The target is pyridoxal kinase from Abiotrophia.

Target sequence: MASILVVNDIPGTGQVAGLTNLAVLNAAGYEVTLLPTVYLTHHTGRWPVYRESLDAAFSASLMAWRQVKFQAIVTGYFGNASQIHQFVNWYKHYQSDTFLVVDPIMGDCGQLYTGLDHDYVTAMQELVALADYALPNLTEAYLLAGLDAELVKTQEDKQALETLANLESAHNSWVITGIEADDQIGVAFGSNQEAWTQRQDCHLFGTGDFFTSCFLACQVSGLSLEATCQWCVDLVGRAVENQELNQAIARQELYYQPYLPFISKTLRKEDSL

Starting minibinder sequence: GKRYMRKMKPLAKELSDLFPEFWKVMDAADGSVDEDALFDKYVAKHKGVFKKMNDLAAAYVANGGKD

In silico complex, binder last:
């Protein structure tokens, strides 16, 4: 059975990033091959954190897997632009027909994350151009489109979506995440399609990782884009809504583990759950 | 088109409406409810809506993205 390749950072503590990808995809019935990009002692919402880019292991893994055929690939955070360029070249040569979902993790709130630069954005633009789907937030969508990302601080999300819709550099394969209107939050996708859930006033790390993981699980399970987006938005919304459970784990991160049985029963092809 | 969206939107709402209904029942469970049977029933409802949405989307693509 071919596995799904997960390319993402790995925290020592904190159930985010690559650990979320692994947990959700396993629950949905998929084997995972893990390509760690960065080791972090904690998720980035805590301080102090030790961070190590895993460049040698990353390069050696890509070389070792030249003849491996993956069922699908999901990418998240890369340690640097060089890792992105190496992945792009490897994908083009060895995986060009493999279903690719890119979570273009590089910024929020109108800003690049600390430590990232325009070389990283340029490399990510190249990777996104290869993706079957990319899952940017509005800041990342502006960066990918070559727009001034600081404008997302002052524009209504509806206006930002209209701006993106008028550009050829943004297209139907982008699922734009975290859009807000009134008391709703959701995603914009396809040709002017949207999926909404009730917005909660909270800050939880890992919500994007959970959405991305569920999105890929739904897509490889054969769901339509519309069903995928609506179900994933509702599932994330349910997990965020349970403030008592999220506070109990005391890490300011989404507590999604209670929903893994539902993911398993809903998405696995076999009825032997 | 407009016809596709008019058919898809009610299905997306039907799918979304299953979430609060299911979790309201599960949150109220006190051990007297067969949780496995409830999960199976609710999973079947989700898969039914998935199929309707998948069929509609496939038909739309087969018509070249036209109503």
């Amino acid at each position: 059975m071919a596995s799904i390749l997960v390319v993402n950072d790995i925290p020592g503590t904190g159930q985010v990033a690559g650990l979320t990808n692994l947990a959700v995809l396993n629950a949905a019935g998929y084997e995972v091959t893990l390509l760690p990009t960065v080791y972090l002692t904690h998720h980035t919402g805590r301080w102090p954190v030790y961070r190590e880019s895993l460049d040698a292991a990353f390069s050696a893994s890509l070389m070792a897997w030249r003849q491996v055929k993956f069922q699908a690939i999901v990418t998240g955070y890369f340690g640097n632009a060089s890792q992105i360029h190496q992945f792009v070249n490897w994908y083009k040569h060895y995986q060009s027909d493999t279903f690719l979902v890119v979570d273009p993790i590089m910024g929020d709130c109108g800003q690049l994350y600390t430590g990232l630069d325009h070389d990283y954005v340029t490399a990510m633009q190249e990777l996104v151009a290869l993706a079957d789907y990319a899952l940017p937030n509005l800041t990342e969508a502006y960066l990918l489109a070559g727009l001034d990302a600081e404008l997302v601080k002052t524009q209504e999300d509806k206006q930002a979506l209209e701006t993106l819709a008028n550009l050829e550099s943004a297209h139907n394969s982008w699922v734009i995440t975290g859009i807000e209107a009134d008391d709703q939050i959701g995603v914009a996708f396809g040709s002017n399609q949207e999926a909404w859930t009730q917005r909660q006033d909270c800050h939880l790390f890992g919500t994007g990782d959970f959405f991305t993981s569920c999105f890929l699980a739904c897509q490889v399970s054969g769901l339509s884009l519309e069903a995928t987006c609506q179900w994933c938005v509702d599932l994330v919304g349910r997990a965020v809504e349970n403030q008592e459970l999220n506070q109990a784990i005391a890490r300011q991160e989404l507590y999604y583990q209670p929903y893994l049985p539902f993911i398993s029963k809903t998405l696995r092809k076999e009825d032997s759950l | 088109g407009k016809r596709y969206m008019r058919k898809m939107k009610p299905l997306a709402k039907e799918l979304s409406d299953l979430f609060p209904e299911f979790w309201k029942v599960m949150d109220a469970a006190d051990g007297s409810v067969d949780e496995d049977a409830l999960f199976d029933k609710y999973v079947a409802k989700h898969k039914g809506v998935f199929k309707k949405m998948n069929d509609l989307a496939a038909a739309y693509v087969a018509n070249g993205g036209k109503d």

All structures and binding outcomes here are computed predictions, not measurements.

The first round applies L15Q to the starting design, which serves as the template. Leu15, in the binder's first helix, rests against the target's Gln230 and Trp231. Predicted binding is sharply reduced, and the variant has no reliable placement on the target. Losing a nonpolar contact with Trp231 may be costly in this template, though no new contacts are available to confirm that.

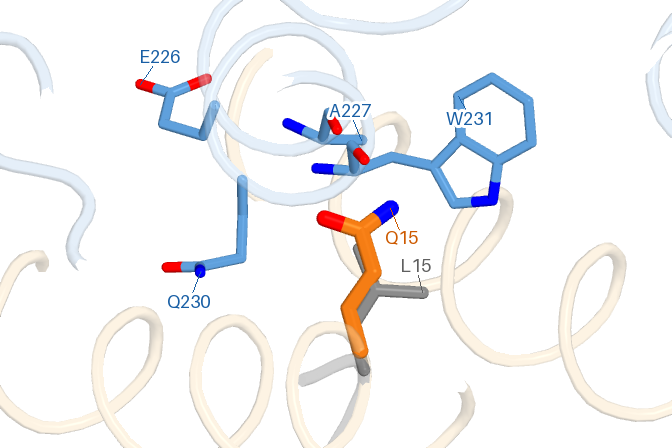
L15Q overlaid on the template's pose, with the old side chain gray, the new one orange, and target residues Glu226, Ala227, Gln230 and Trp231 blue. These views use one predicted model apiece and draw its polar contacts as dashes; some don't hold up in repeat predictions, and the text doesn't count them.

Round two tries M8F, earlier in the same helix, where Met8 lies against the target's Glu226. The predicted effect is strongly negative. The bound arrangement becomes uncertain, perhaps because a rigid ring cannot follow the path of the flexible methionine.

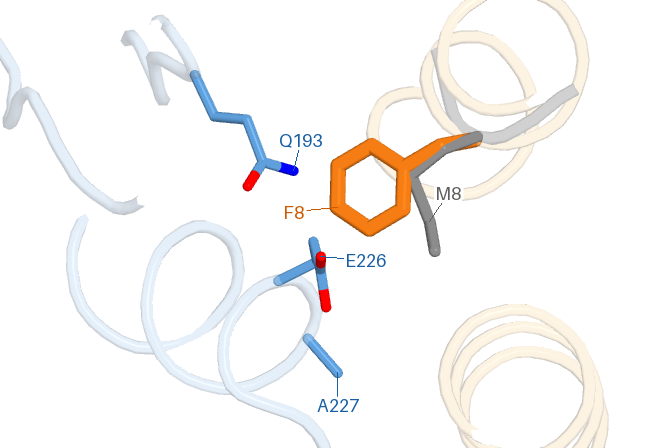
M8F on the template's pose, with target Gln193, Glu226 and Ala227.

M8N, in round three, replaces that same methionine beside the target's Glu226 with a short amide. This variant is predicted to bind far worse and cannot be placed with confidence. Since both an aromatic and a small polar residue fare poorly, the site probably suits methionine's combination of reach, flexibility and nonpolar surface.

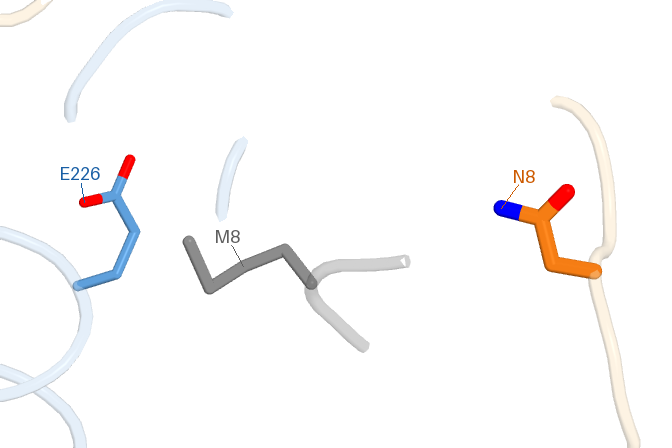
M8N on the template's pose, with target Glu226.

Round four makes M53I in the binder's second helix, where Met53 touches the target's Glu226 and Ala227. Predicted binding is greatly reduced. Ile53 keeps Ala227 but loses Glu226, while the binder's Phe39 picks up the target's Pro261. The shorter, branched side chain apparently cannot cover the surface that methionine spans.

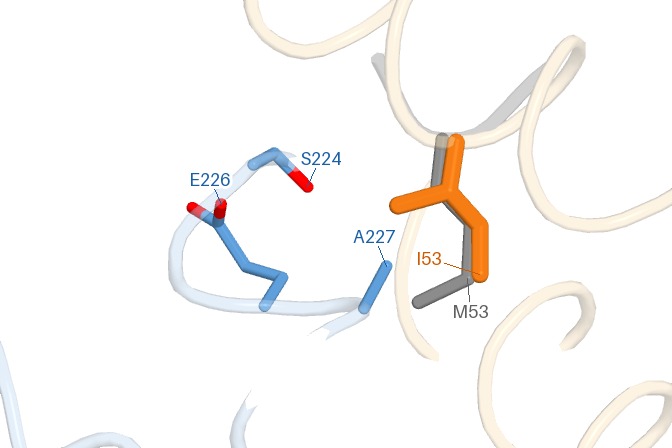
M53I with target Ser224, Glu226 and Ala227.

Round five combines V43E+N54D. The binder's Val43 contacts the target's Lys265, and its Asn54 sits against a target loop, touching Leu223 and hydrogen bonding to Ser224 and the backbone of Gly222 and Ser224. Together the edits have a large negative predicted effect, and no dependable complex emerges. Aspartate lacks asparagine's hydrogen bond donor, and glutamate puts charge in place of a nonpolar contact, so either could be responsible.

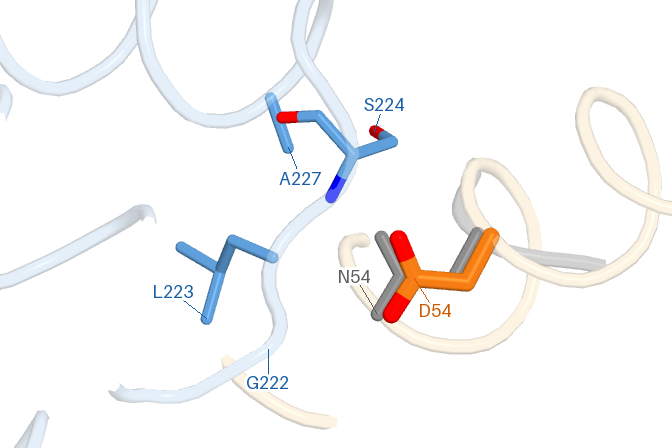
N54D on the template's pose, with target Gly222, Leu223, Ser224 and Ala227.

In round six, F50I replaces a second-helix ring that touches the target's Leu223, Trp231 and Thr266. Predicted binding is improved, and this variant becomes the template. Of those partners, Ile50 retains only Leu223. Elsewhere, the binder's Phe39 gains the target's Pro261, and Asn54 loses its bond to the target's Gly222 backbone. A smaller nonpolar residue may let the helix settle more comfortably, although the contacts alone do not explain the gain.

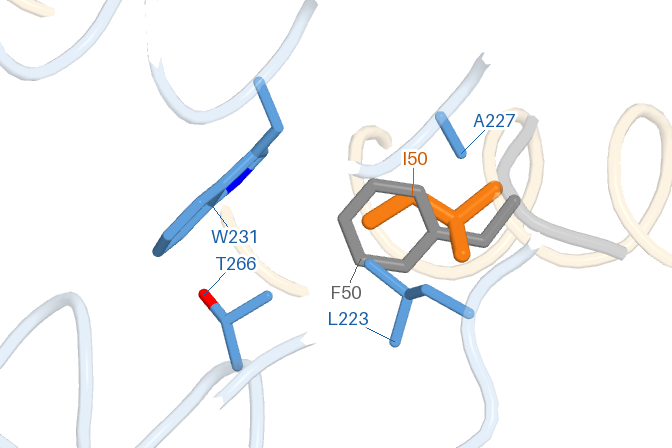
F50I with target Leu223, Ala227, Trp231 and Thr266.

Round seven brings S16H+D30K. Ser16, in the first helix, touches the target's Gln230 and hydrogen bonds to its Asp234, while Asp30, in the binder's loop, has no lasting target contact. The variant is predicted to bind better, so both edits enter the template. His16 keeps serine's interactions and also packs against Asp234, Lys30 makes no stable contact, and the binder's Phe19 loses the target's Trp231. Histidine's added surface is a plausible cause, but the charge reversal at position 30 could also contribute.

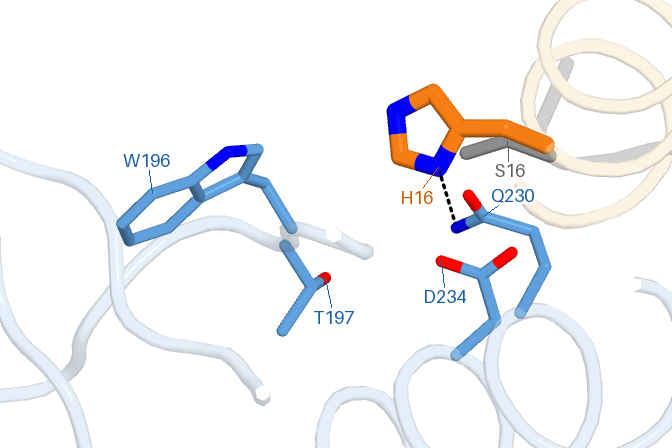
S16H with target Trp196, Thr197, Gln230 and Asp234.

Round eight tests N54H. In the template, Asn54 touches the target's Leu223 and hydrogen bonds to both the backbone and side chain of Ser224. The predicted effect is heavily negative. His54 trades these interactions for a bond to the target's Gly222 backbone, suggesting that the compact amide matches this loop in a way the ring cannot.

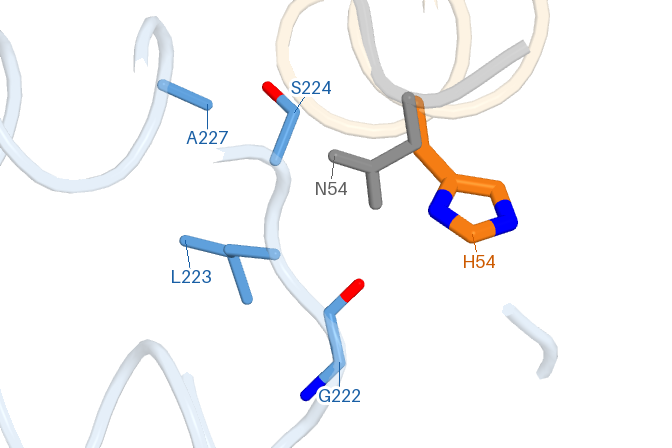
N54H with target Gly222, Leu223, Ser224 and Ala227.

D27A+F39W follows in round nine. The binder's Asp27 forms a salt bridge with the target's Arg238, and its Phe39 lies against the target's Pro261, Phe262 and Lys265. The pair is predicted to bind much worse, leaving the binder's position unresolved. Tryptophan may crowd its site, and alanine removes a charge, but this round cannot separate the two effects.

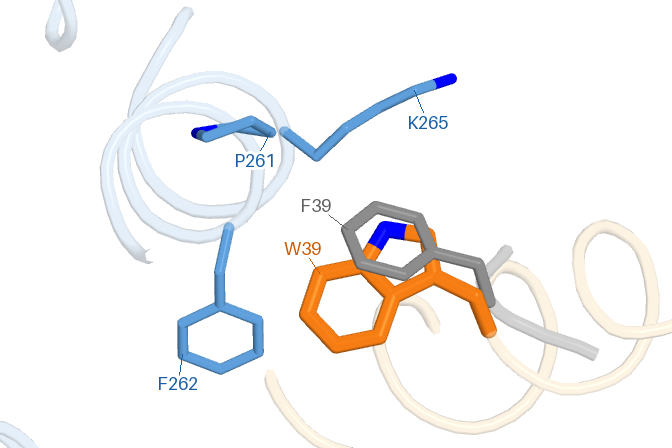
F39W on the template's pose, with target Pro261, Phe262 and Lys265.

Round ten tries L15E, with the binder's Leu15 still against the target's Gln230 and Trp231. Predicted binding is essentially unchanged, and the template keeps leucine. Glu15 touches only Gln230, but the binder's Phe19 regains Trp231 and its Lys47 forms a salt bridge with the target's Glu270, which may compensate. Leucine is therefore dispensable here. Because L15Q sits on a different template, the contrast could reflect the surrounding sequence as much as the side chain.

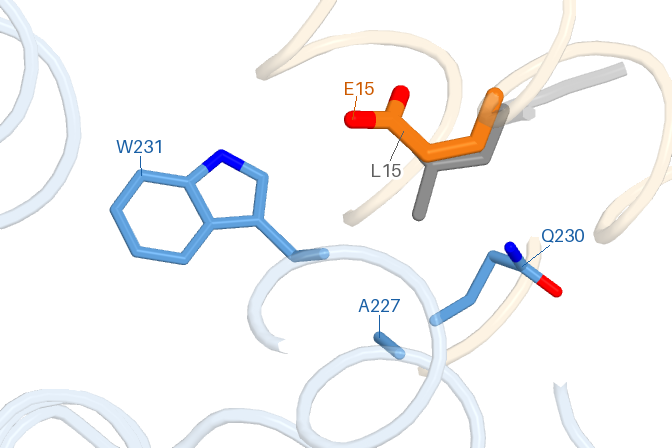
L15E with target Ala227, Gln230 and Trp231.

In round eleven, M53S shortens the binder side chain that spans the target's Glu226 and Ala227. Predicted binding is steeply reduced, with no trustworthy bound structure. As with isoleucine, the likely problem is the loss of methionine's long packing surface.

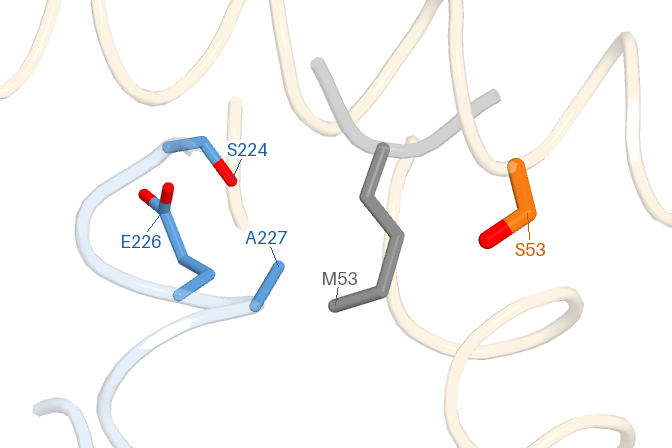
M53S on the template's pose, with target Ser224, Glu226 and Ala227.

Round twelve makes M5F near the binder's N-terminus, where Met5 touches Gln193 on a target strand. The edit has a strongly negative predicted effect. The variant finds no convincing position on the target, possibly because the rigid ring fits poorly where methionine can bend.

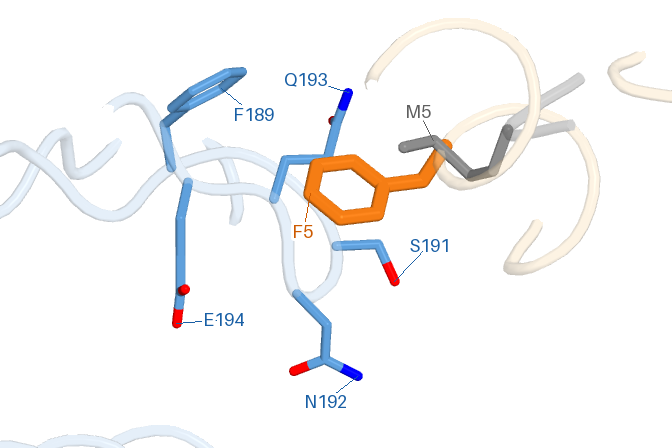
M5F on the template's pose, with target Phe189, Ser191, Asn192, Gln193 and Glu194.

Round thirteen tests F19S in the first helix, where Phe19 contacts the target's Asp234, Leu235, Arg238 and Phe262. The predicted effect is positive, and Ser19 joins the template. Serine touches only Asp234, so the improvement is not explained by added contacts. One possibility is that a small polar group is easier to accommodate than a large ring beside the charged Asp234 and Arg238.

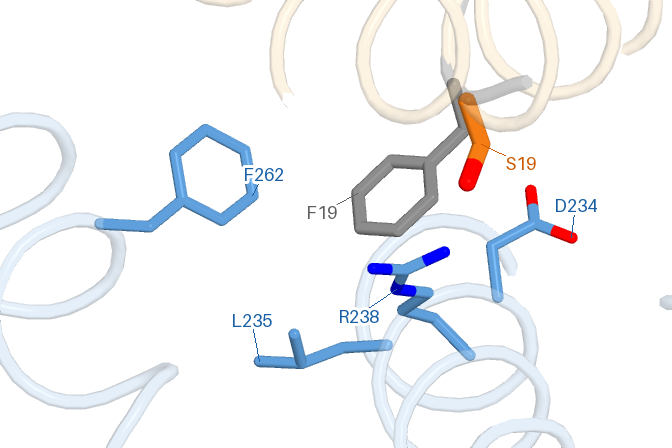
F19S with target Asp234, Leu235, Arg238 and Phe262.

Round fourteen pairs S19K+F22I. These binder residues touch the target's Asp234 and Phe262, respectively. The variant is predicted to bind far worse. Lys19 forms a salt bridge with Asp234 and reaches Phe262, which Ile22 also touches. Elsewhere, the binder's Trp23, Met26 and His46 gain the target's Leu235, Tyr259 and Trp231, respectively, while its Leu15, Trp23 and Phe39 lose Trp231, Tyr259 and Pro261. This reshuffling suggests a poorer overall fit despite the salt bridge, caused by renewed bulk at 19, the missing ring at 22, or both.

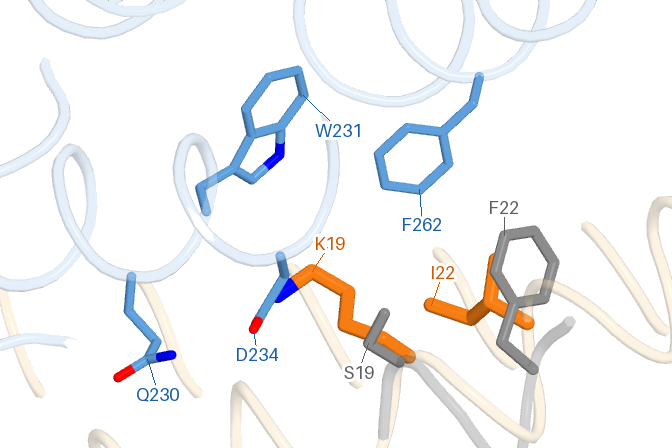
S19K+F22I with target Gln230, Trp231, Asp234 and Phe262.

H16Y is the edit in round fifteen. The binder's His16 now packs against the target's Thr197, Gln230 and Asp234, and hydrogen bonds to Asp234 and the Trp196 backbone. Predicted binding is reduced. Tyr16 only leans on Trp196, with both hydrogen bonds gone. Histidine's ring nitrogens seem well spaced to link the target's strand and helix, a geometry tyrosine does not offer.

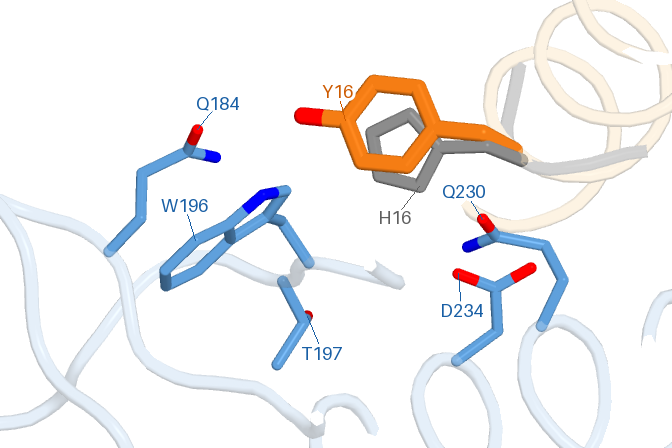
H16Y with target Gln184, Trp196, Thr197, Gln230 and Asp234.

Round sixteen makes V25A at a first-helix position with no persistent target contact. The variant is predicted to bind about as well as the template, which keeps valine. Ala25 also stays off the target, consistent with a position that contributes little to the interface.

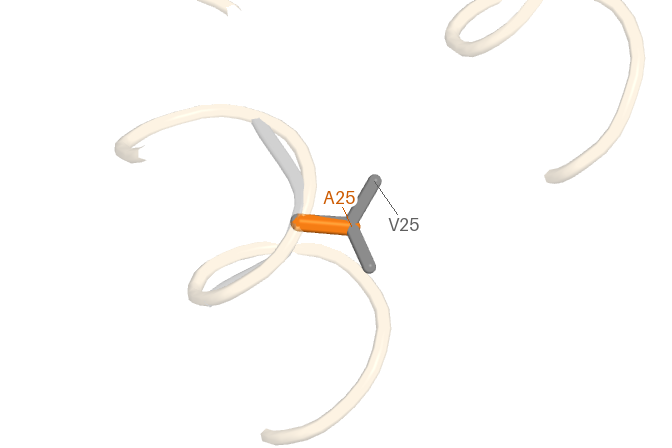
V25A, with no target residue near enough to draw.

In round seventeen, D27E lengthens the binder side chain that forms a salt bridge with the target's Arg238. The predicted effect is roughly neutral, and Asp27 stays. Glu27 holds no steady contact with the target, which suggests that the bridge adds little in this template.

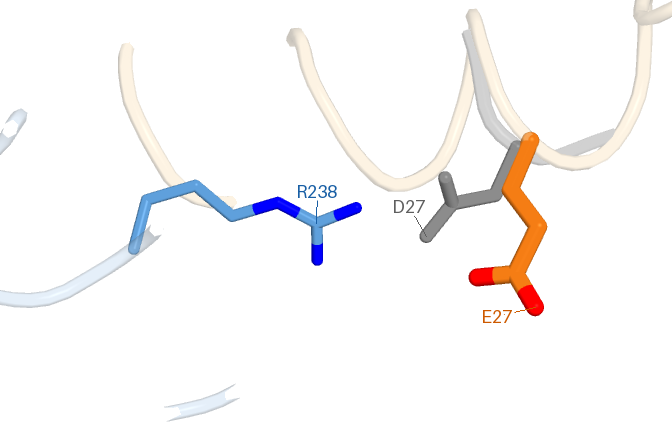
D27E with target Arg238.

The best design of the series carries S16H+F19S+D30K+F50I. It is predicted to bind far better than the starting design, and its interface is modelled with confidence.

Final sequence: GKRYMRKMKPLAKELHDLSPEFWKVMDAAKGSVDEDALFDKYVAKHKGVIKKMNDLAAAYVANGGKD

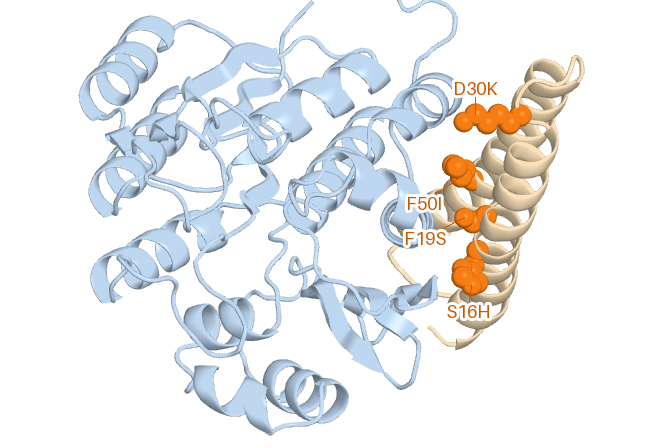
The final complex, with the target pale blue, the binder pale orange, and side chains that differ from the start as orange spheres.

For this target, the predictions favor a binder with long, flexible methionines at positions 5, 8 and 53, the first against the target's Gln193 and the others around its Glu226. They prefer asparagine at binder position 54, hydrogen bonded to the target's Ser224, and isoleucine over phenylalanine at 50, against the target's Leu223 and Ala227. Near the target's Asp234, they favor a small residue such as serine at 19 and histidine at 16, which also reaches the target's Trp196 backbone. Histidine outranks tyrosine directly, though its advantage over serine is seen only alongside D30K.

The binder's Phe22, Trp23, Phe39, Val43 and His46 surround the target's Phe262, and its Asp40 pairs with the target's Lys265. This group is reasonable to keep, although none of its members is edited alone. The predictions tolerate glutamate at binder positions 15 and 27 and alanine at 25, each in the template where it is tried. They disfavor aromatic rings at 5 and 8, shorter side chains at 8 and 53, histidine at 54, glutamine at 15 in the starting design, and the pairs V43E+N54D, D27A+F39W and S19K+F22I. Overall, they appear to reward a side chain's fit more than its bulk or an extra salt bridge.